# Reading an antibody interface on a HicB-like antitoxin

The surface covered by the starting antibody consists mostly of strands and neighbouring loops, with hydrophobic patches, charged side chains and exposed backbone. It belongs to a HicB-like antitoxin domain-containing protein from Chloroflexi bacterium CG15_BIG_FIL_POST_REV_8_21_14_020_46_15. The binder is an Fv, made of a heavy and a light variable domain.

Target sequence: MEKSTESYIAVQVIVTKEGNQYSSWCPDLDIASCGNTLEEAAKNLGDAVELCLNTLEEEGEREQVFEEKGIRIVSADEPIIPTSFVTQYRQKLPVHA

Starting design: VH: QVQLVQSGAEVRKPGASVKVSCKASGDTDENYGFSWVRQAPGQGLEWMGGILPSLDSINYAQAFQGRVTITANESTSTAYMELSSLRSEDTAIYYCARFDLRQMSIEYWGAGTLVTVSS VL: DIQMTQSPSTLSASIGDRVTITCRASEGISNLLAWYQQKPGKAPKLLIYKGSTLWSGAPSRFSGSGSGTDFTLTISSLQPDDFATYYCQQFYSGSHTFGGGTKLEIK

The two are predicted to dock like this:
Amino acid sequence: MEKSTESYIAVQVIVTKEGNQYSSWCPDLDIASCGNTLEEAAKNLGDAVELCLNTLEEEGEREQVFEEKGIRIVSADEPIIPTSFVTQYRQKLPVHA
Amino acid sequence: QVQLVQSGAEVRKPGASVKVSCKASGDTDENYGFSWVRQAPGQGLEWMGGILPSLDSINYAQAFQGRVTITANESTSTAYMELSSLRSEDTAIYYCARFDLRQMSIEYWGAGTLVTVSS
Amino acid sequence: DIQMTQSPSTLSASIGDRVTITCRASEGISNLLAWYQQKPGKAPKLLIYKGSTLWSGAPSRFSGSGSGTDFTLTISSLQPDDFATYYCQQFYSGSHTFGGGTKLEIK
């Protein structure tokens, strides 16, 4: 049985404070989310991005969007900057074939 | 209108440390931070690091990691940059600037603080 | 840290010329790039942010374009006040690196 190869993209997460809540933004894909904590806003953003990537793949548009927006596929061992005390960080998100 | 007032010029010997202050006045926002940018004579702008006090976020340029410490006091709207183990190459004008996380830009700059490192 | 390469390092031009300055990032930075003008002995001034948004205090003859890795600052008709050094700065990563600068001189 042949297994799917899992690939990743590395995108930026930018978190802003909105009163008692947080907004999160992925500038690479222009996707936003929110949460009651910094961690929740980032998690919800990751979920929204993954859903967007799945939709683009189902529509056959993913490769064109990556080219247009300068998004490249990276390996699982691409380094990630630690997130402690950081509101701008790179996050890897899986991309399913 | 945001204004940034920096502490005065400093002279130091090699191996010493220097601490520059920057006080912001005018309207503030939770997503405003402080950036520290230096410029050696005849050279370009060099980002050293920045702080977003309301978000407890601090970042340093790789070249300054381990030598620079950036802190802030939110109650006085004041940021501080301390550079240690000074060398003659650290002679520069040190700017503080008001980073706007929403705009992703620096709109307001201090007048700069000259730090001279000589034996 | 993301490296920002500006070109040319020096540019000579005449009043009325259309001037183009470029900035290239070592990796994709979306549109998170700002342009600044600096005159000798002065702090920099913001011109453009987010690649193409004109800052409200900047003259309309300045425009920005680009996304990803390649960015352009354009001055549509050069004025005497525009002879200065121009810098780009990326805000995509948490380390907000500057380009090396482009000095715009009178021809």

All structures here, and all verdicts on whether a substitution helps, hurts or leaves binding alone, come from computation rather than measurement.

Numbering runs sequentially along each chain, not by an antibody convention. Binder residues are marked heavy or light, and unmarked numbered residues belong to the target. Each candidate is built from the running best and compared with it.

## Light Ser30→Tyr

Light Ser30, in CDR-L1, rests against Pro27 and hydrogen-bonds to its backbone. What happens when it becomes tyrosine?

Predicted binding is weaker, and the starting design stays. The candidate cannot be placed on the target with confidence, so its contacts are unknown. A bulky ring may not fit so close to this loop.

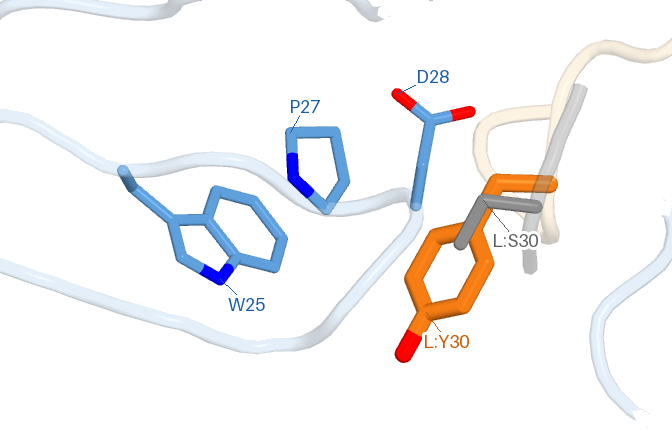
Light Ser30→Tyr near Trp25, Pro27 and Asp28, with the old side chain gray, the new one orange and target residues blue, as in all close-ups. Here and below, any dashes link polar atoms that lie close in one sampled model; the description keeps to bonds found in a majority of the models.

## Heavy Leu101→Asn + light Gly94→Ala

Heavy Leu101, in CDR-H3, packs against Ile14, Thr16 and Gln88, while light Gly94 grazes Gln88. How do asparagine and alanine fare in their places?

Predicted binding is stronger, and this becomes the running best. Heavy Asn101 trades the packing for a hydrogen bond to the backbone of Val15, and light Ala94 still only grazes Gln88. An amide suits exposed strand backbone, which may explain the gain, though neither substitution is tested alone.

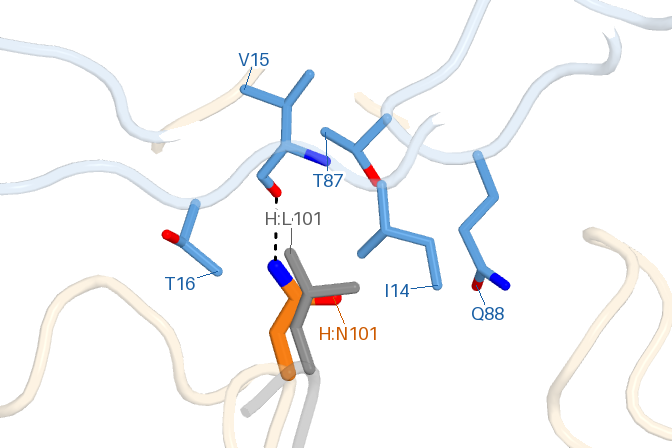
Heavy Leu101→Asn beside Ile14, Val15, Thr16, Thr87 and Gln88.

## Heavy Phe99→Tyr + light Leu32→Lys

Heavy Phe99 just reaches Gln88, and light Leu32 lies against Trp25 and Pro27. What comes of adding a hydroxyl to one and a charge to the other?

The pair makes predicted binding much weaker and is dropped. No reliable pose emerges. Lysine may be a poor partner for the two hydrophobic rings, but the tyrosine could also be responsible.

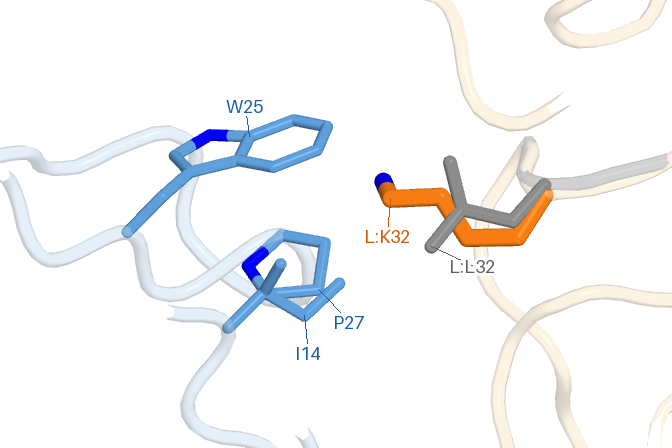
Light Leu32→Lys, overlaid on the earlier design's pose, near Ile14, Trp25 and Pro27.

## Heavy Arg102→Leu + light Lys50→Ser

Heavy Arg102 forms a salt bridge with Glu18, and light Lys50 lies along Trp25. What follows when both positive charges go?

Predicted binding weakens, so the running best stands. Heavy Leu102 packs on Thr16, which heavy Asn31 stops packing against, and light Ser50 has no lasting contact. The new packing probably cannot repay the lost salt bridge and tryptophan contact.

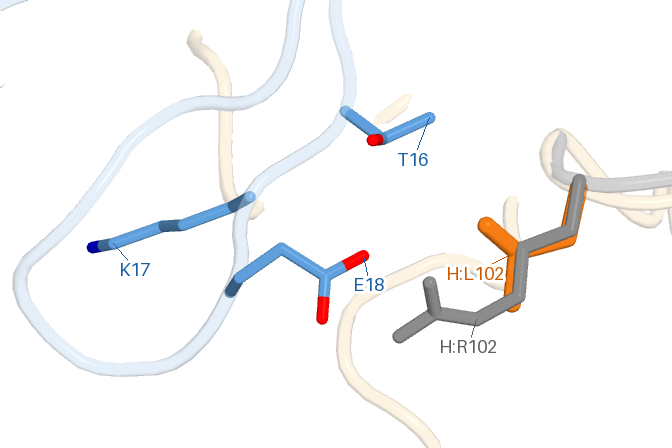
Heavy Arg102→Leu beside Thr16, Lys17 and Glu18.

## Heavy Asn101→Leu + light Ser30→Glu

Heavy Asn101 bonds to the backbone of Val15, and light Ser30 packs and hydrogen-bonds at Pro27. How does restoring the leucine combine with a glutamate?

This candidate has much weaker predicted binding and no trustworthy pose, and it is set aside. Leucine cannot make the side-chain bond to Val15, and glutamate may crowd the loop or repel Asp28. Their shares cannot be separated.

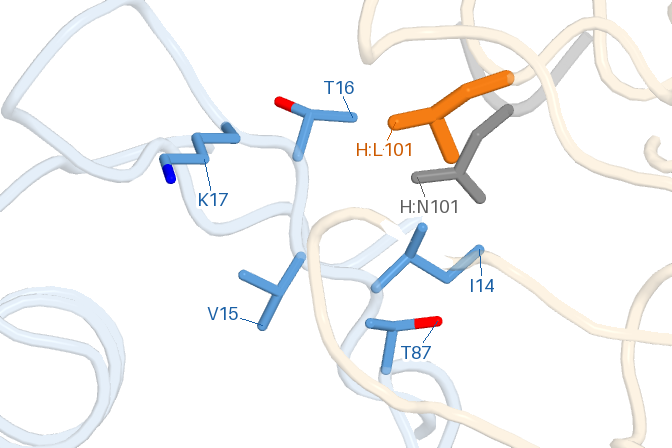
Heavy Asn101→Leu, superimposed on the earlier design's pose, near Ile14, Val15, Thr16, Lys17 and Thr87.

## Heavy Leu52→Asn + heavy Phe99→Ala

Heavy Leu52, in CDR-H2, packs on Thr87, and heavy Phe99 brushes Gln88. What is the effect of asparagine and alanine here?

Predicted binding is weaker, and neither is kept. Both new residues lack steady contact with the target, and heavy Asn101 loses its bond to Val15. The original hydrophobic side chains may support nearby loops as well as touching the target.

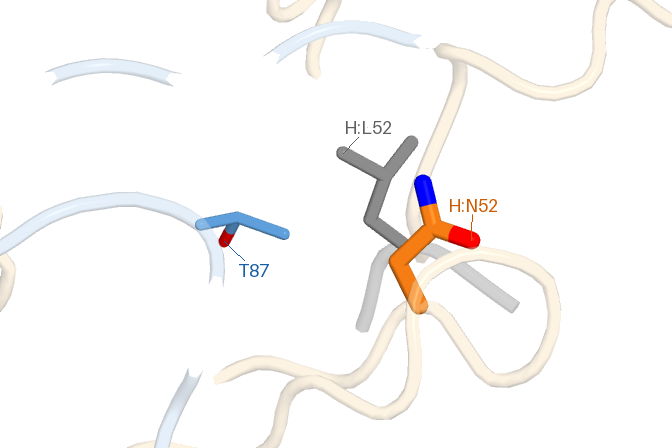
Heavy Leu52→Asn beside Thr87.

## Light Asn31→Gly + light Ala94→Gly

Light Asn31 has no steady target contact, and light Ala94 only skims Gln88. Does turning both into glycine matter?

It does: predicted binding is stronger, giving a new running best. Light Gly31 has no steady contact either, light Gly94 grazes Gln12, Phe85 and Gln88, and heavy Leu55 stops packing on Tyr22. These contacts do not explain the gain, though glycine may let the loops settle more easily. Light position 94 is now back to its starting residue.

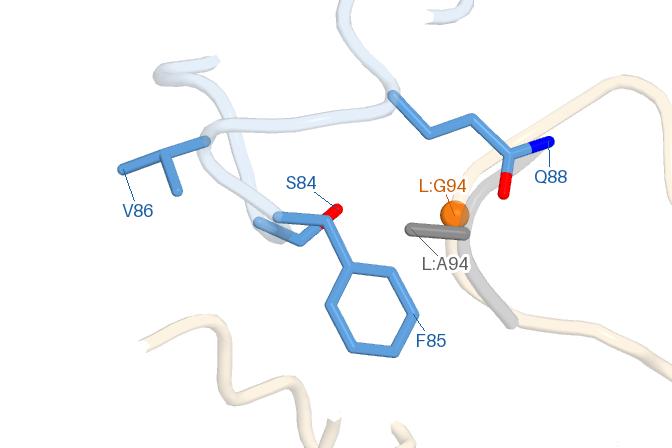
Light Ala94→Gly near Ser84, Phe85, Val86 and Gln88.

## Heavy Ile58→Thr + light Ser30→Ala

Heavy Ile58 brushes Ser84 and Phe85. In the running best, light Ser30 packs on Pro27 without its earlier hydrogen bond. What do threonine and alanine change?

Predicted binding is about the same, so the running best stays. Heavy Thr58 brushes Phe85, light Ala30 keeps the proline contact, and heavy Glu30 gains a bond to the backbone of Gly19. Both substitutions seem to preserve the modest roles of these positions.

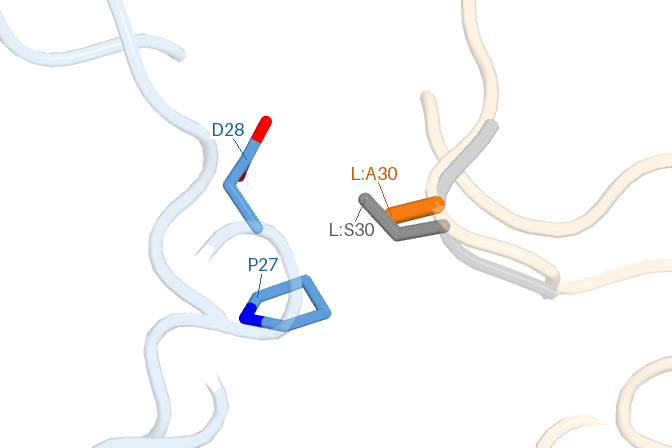
Light Ser30→Ala beside Pro27 and Asp28.

## Heavy Leu52→Ser + heavy Leu55→Ile

Both leucines pack on Thr87, and heavy Leu55 also meets Lys17. How does the loop respond to a serine and an isoleucine?

Predicted binding is far weaker, and the pair is discarded. Heavy Ile55 keeps both partners, but heavy Ser52 hardly reaches Thr87. Elsewhere, heavy Glu30 loses packing on Lys17, heavy Asn59 loses Phe85, and heavy Asn101 loses its bond to Val15. Lost bulk or altered branching may shift the wider interface.

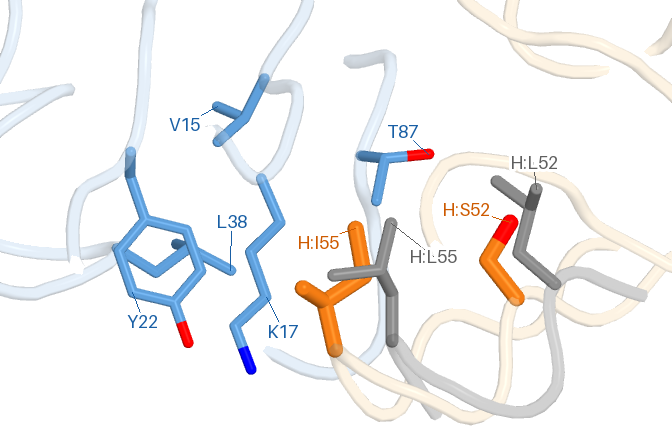
Heavy Leu52→Ser and heavy Leu55→Ile near Val15, Lys17, Tyr22, Leu38 and Thr87.

## Heavy Asn31→Asp + heavy Leu52→Gly

Heavy Asn31 packs on Thr16 and bonds to the backbone of Lys17, while heavy Leu52 covers Thr87. Where do aspartate and glycine lead?

They lead to much weaker predicted binding and are not kept. Heavy Asp31 retains the old contacts and adds packing on Lys17. Heavy Gly52 only grazes Phe85, and heavy Leu55 loses both Lys17 and Thr87. Despite small gains elsewhere, removing the leucine probably undermines the loop, although aspartate may contribute.

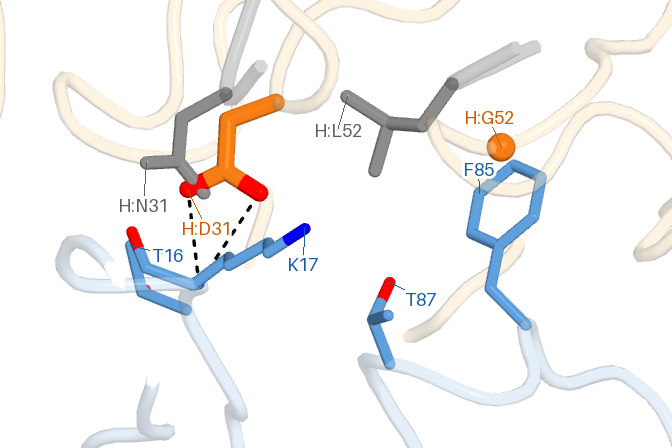
Heavy Asn31→Asp and heavy Leu52→Gly near Thr16, Lys17, Phe85 and Thr87.

## Heavy Ser57→Thr + light Ser93→Lys

Heavy Ser57 hydrogen-bonds to the backbone of Val86 and both bonds to and packs on Thr87. The backbone of light Ser93 bonds to Gln88. What happens when both serines grow?

Predicted binding comes out weaker, leaving the running best unchanged. Heavy Thr57 exchanges the serine's contacts for packing on Phe85, and light Lys93 merely skims Gln12, Gln88 and Arg90. The salt bridge from light Glu27 to Arg90 also disappears. Extra bulk, or a positive charge near Arg90, may disturb these polar contacts.

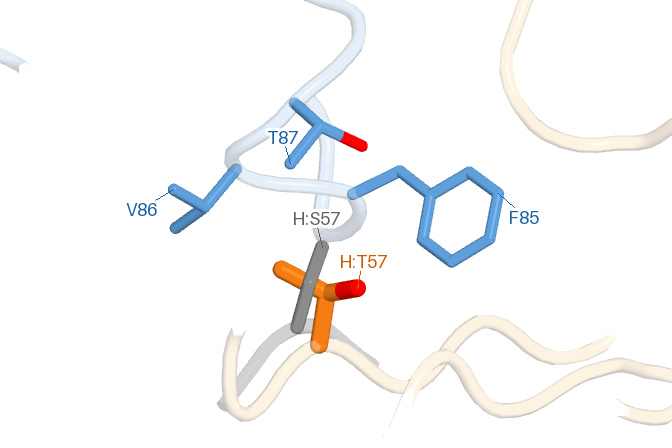
Heavy Ser57→Thr beside Phe85, Val86 and Thr87.

## Heavy Glu30→Ser + heavy Ile51→Thr

Heavy Glu30 packs against Lys17 and forms a salt bridge with it, while heavy Ile51 has no steady contact. How do serine and threonine compare?

Predicted binding is essentially unchanged, and the running best is retained. Heavy Ser30 still packs on Lys17, and heavy Thr51 remains without a partner. The salt bridge appears dispensable here, perhaps because water competes for both charges.

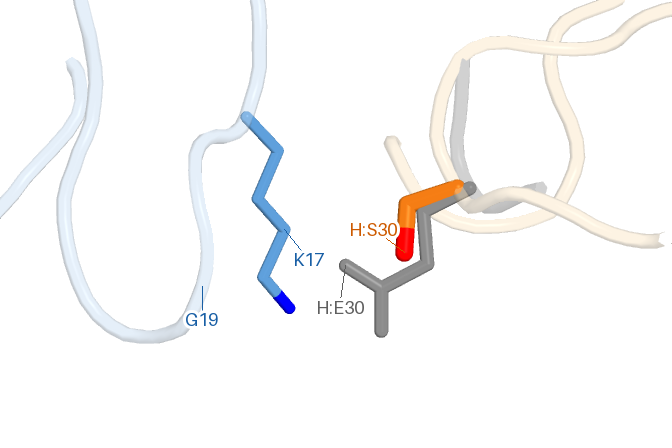
Heavy Glu30→Ser near Lys17 and Gly19.

## Heavy Glu30→Arg + light Phe91→Met

Heavy Glu30 pairs with Lys17, and light Phe91 bonds to Gln88 through its backbone. What do arginine and methionine bring?

Predicted binding becomes much weaker, so both are dropped. Heavy Arg30 has no lasting contact, while light Met91 keeps the backbone bond. Since serine is tolerated at heavy position 30, repulsion from Lys17 is a likelier cause than the missing salt bridge. Losing the ring could also loosen the antibody's own packing.

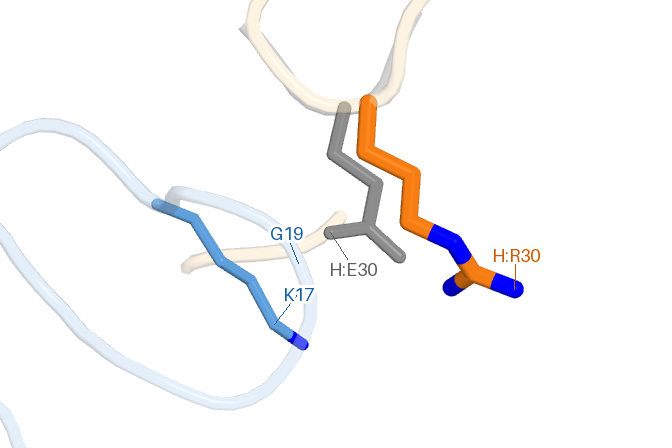
Heavy Glu30→Arg near Lys17 and Gly19.

## Light Ser30→Ala

Light Ser30 rests on Pro27. What does alanine do on its own?

Predicted binding holds about level, and serine stays. Light Ala30 packs on the same proline, and heavy Leu55 regains Tyr22. Taken with the tyrosine and glutamate candidates, this suggests that small size matters more than the hydroxyl.

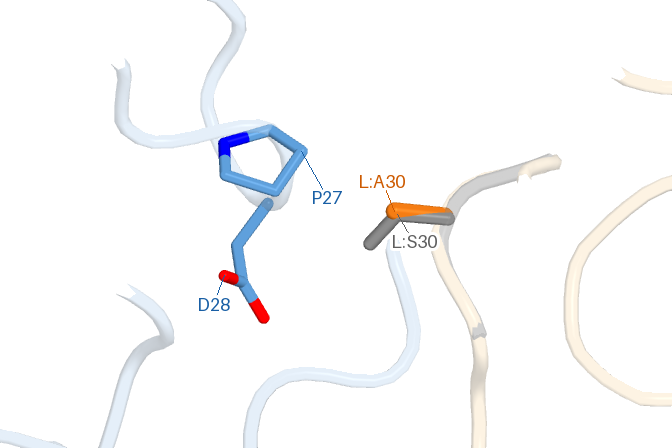
Light Ser30→Ala next to Pro27 and Asp28.

## Heavy Ile58→Gln

Heavy Ile58 makes only glancing contact with Ser84 and Phe85. Does a longer, polar side chain make a difference?

Predicted binding is about the same, and isoleucine remains. Heavy Gln58 forms a hydrogen bond to Ser84, but through its own backbone. As with threonine, the side chain's identity seems to matter little.

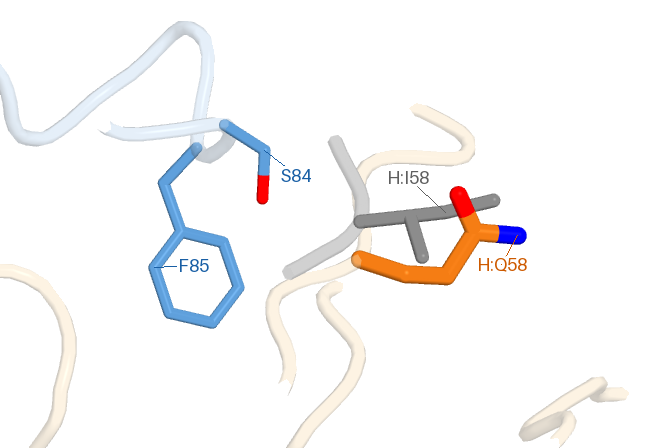
Heavy Ile58→Gln beside Ser84 and Phe85.

## Heavy Asn59→Thr + heavy Arg102→His

Heavy Asn59 packs on Phe85. Heavy Arg102 bonds to the backbone of Lys17 and forms a salt bridge with Glu18. How do threonine and histidine perform?

The result is weaker predicted binding, and the pair is not adopted. Heavy Thr59 keeps Phe85, but heavy His102 only packs on Thr16, as leucine did. Shorter and mostly uncharged, histidine probably cannot replace arginine's polar contacts, though this substitution is not isolated.

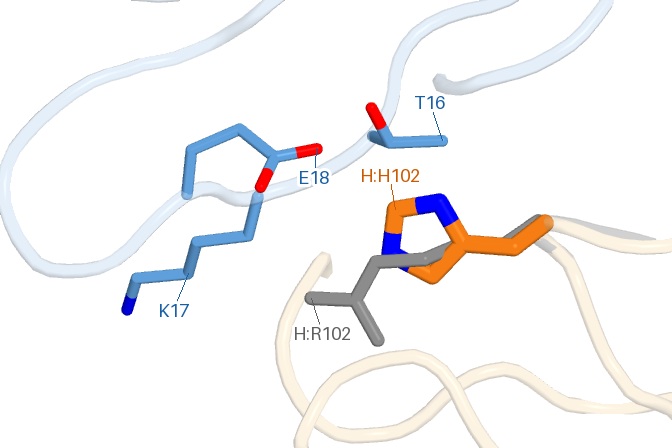
Heavy Arg102→His beside Thr16, Lys17 and Glu18.

## Heavy Leu55→Phe

Heavy Leu55 packs against Lys17 and Thr87. What happens with an aromatic ring in its place?

Predicted binding is stronger, and the candidate becomes the running best. Heavy Phe55 gives up Lys17 and packs on Tyr22, Leu38, Val86 and Thr87. Heavy Trp47 and heavy Leu52 gain Phe85, and heavy Asn31 gains packing on Lys17, while heavy Ser57 loses its bond to Thr87. The ring probably fills a hydrophobic patch that leucine only partly covers.

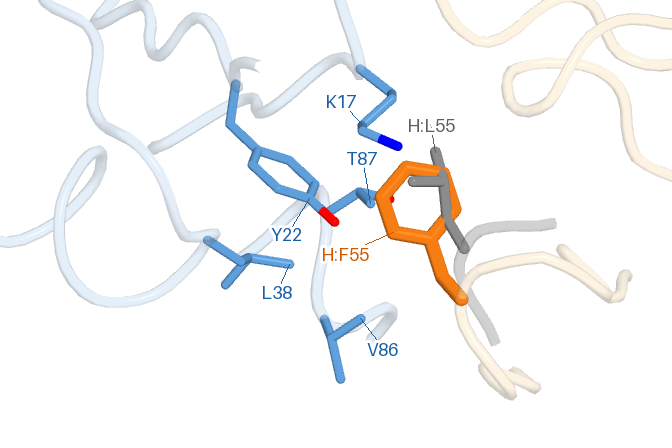
Heavy Leu55→Phe among Lys17, Tyr22, Leu38, Val86 and Thr87.

## Heavy Asn31→Glu + heavy Ser57→Thr

Heavy Asn31 packs on Thr16 and Lys17 and bonds to the lysine's backbone. Heavy Ser57 packs on Val86 and bonds to its backbone. What follows from enlarging both?

Predicted binding is far weaker, so the running best stands. Both new residues keep those contacts, heavy Thr57 adds Phe85, and light Ser30 gains a bond to Asp28. However, heavy Phe55 loses Leu38 and Val86, and heavy Trp47 loses Phe85. Threonine's methyl group may displace the loop, but glutamate could share the blame.

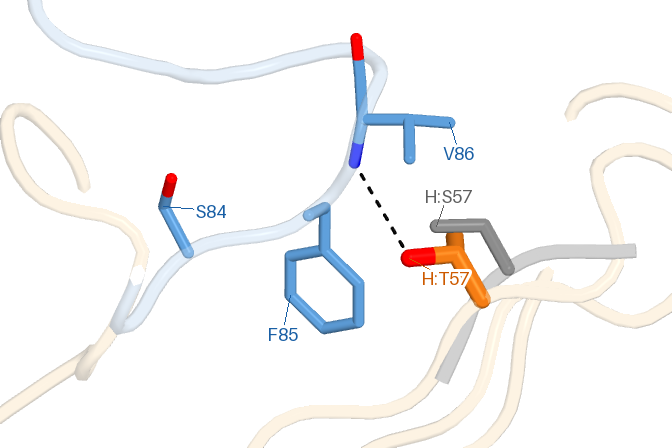
Heavy Ser57→Thr beside Ser84, Phe85 and Val86.

## The resulting design

The best design overall carries heavy Leu55→Phe + heavy Leu101→Asn + light Asn31→Gly. Its predicted binding is much stronger than the starting design's, and its interface is modelled with confidence.

Final design: VH: QVQLVQSGAEVRKPGASVKVSCKASGDTDENYGFSWVRQAPGQGLEWMGGILPSFDSINYAQAFQGRVTITANESTSTAYMELSSLRSEDTAIYYCARFDNRQMSIEYWGAGTLVTVSS VL: DIQMTQSPSTLSASIGDRVTITCRASEGISGLLAWYQQKPGKAPKLLIYKGSTLWSGAPSRFSGSGSGTDFTLTISSLQPDDFATYYCQQFYSGSHTFGGGTKLEIK

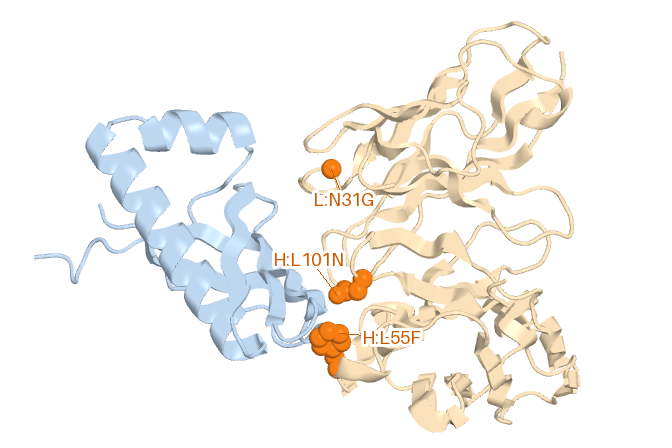
The whole final complex, with the target pale blue, the binder pale orange and side chains that differ from the start as orange spheres.

## What this target wants from a binder

The predictions favor hydrophobic cover for Tyr22, Leu38 and the stretch from Phe85 to Thr87. Phenylalanine at heavy position 55 has the clearest support, because it is tested alone. Beside it, heavy Leu52 appears to need its bulk and heavy Ser57 its small size, although the evidence for these comes from paired substitutions.

Along Val15 to Glu18, the predictions favor polar partners: heavy Asn101 and heavy Asn31 for the backbone, and the long, positive heavy Arg102 for Glu18. On the light chain, they favor a small residue at position 30 and hydrophobic Leu32 against Trp25 and Pro27. Light residues 91 to 93 and light His96 hydrogen-bond to Gln88, and light Glu27 pairs with Arg90. Light Gly31 accompanies a gain that the contacts leave unexplained.

Heavy position 58 is permissive, and heavy position 30 accepts a neutral serine. The predictions argue against bulk near Pro27, like charges facing Lys17 or Arg90, and shrinking or branching the residues that seat CDR-H2. A new contact may be worth little if it displaces the packing around it.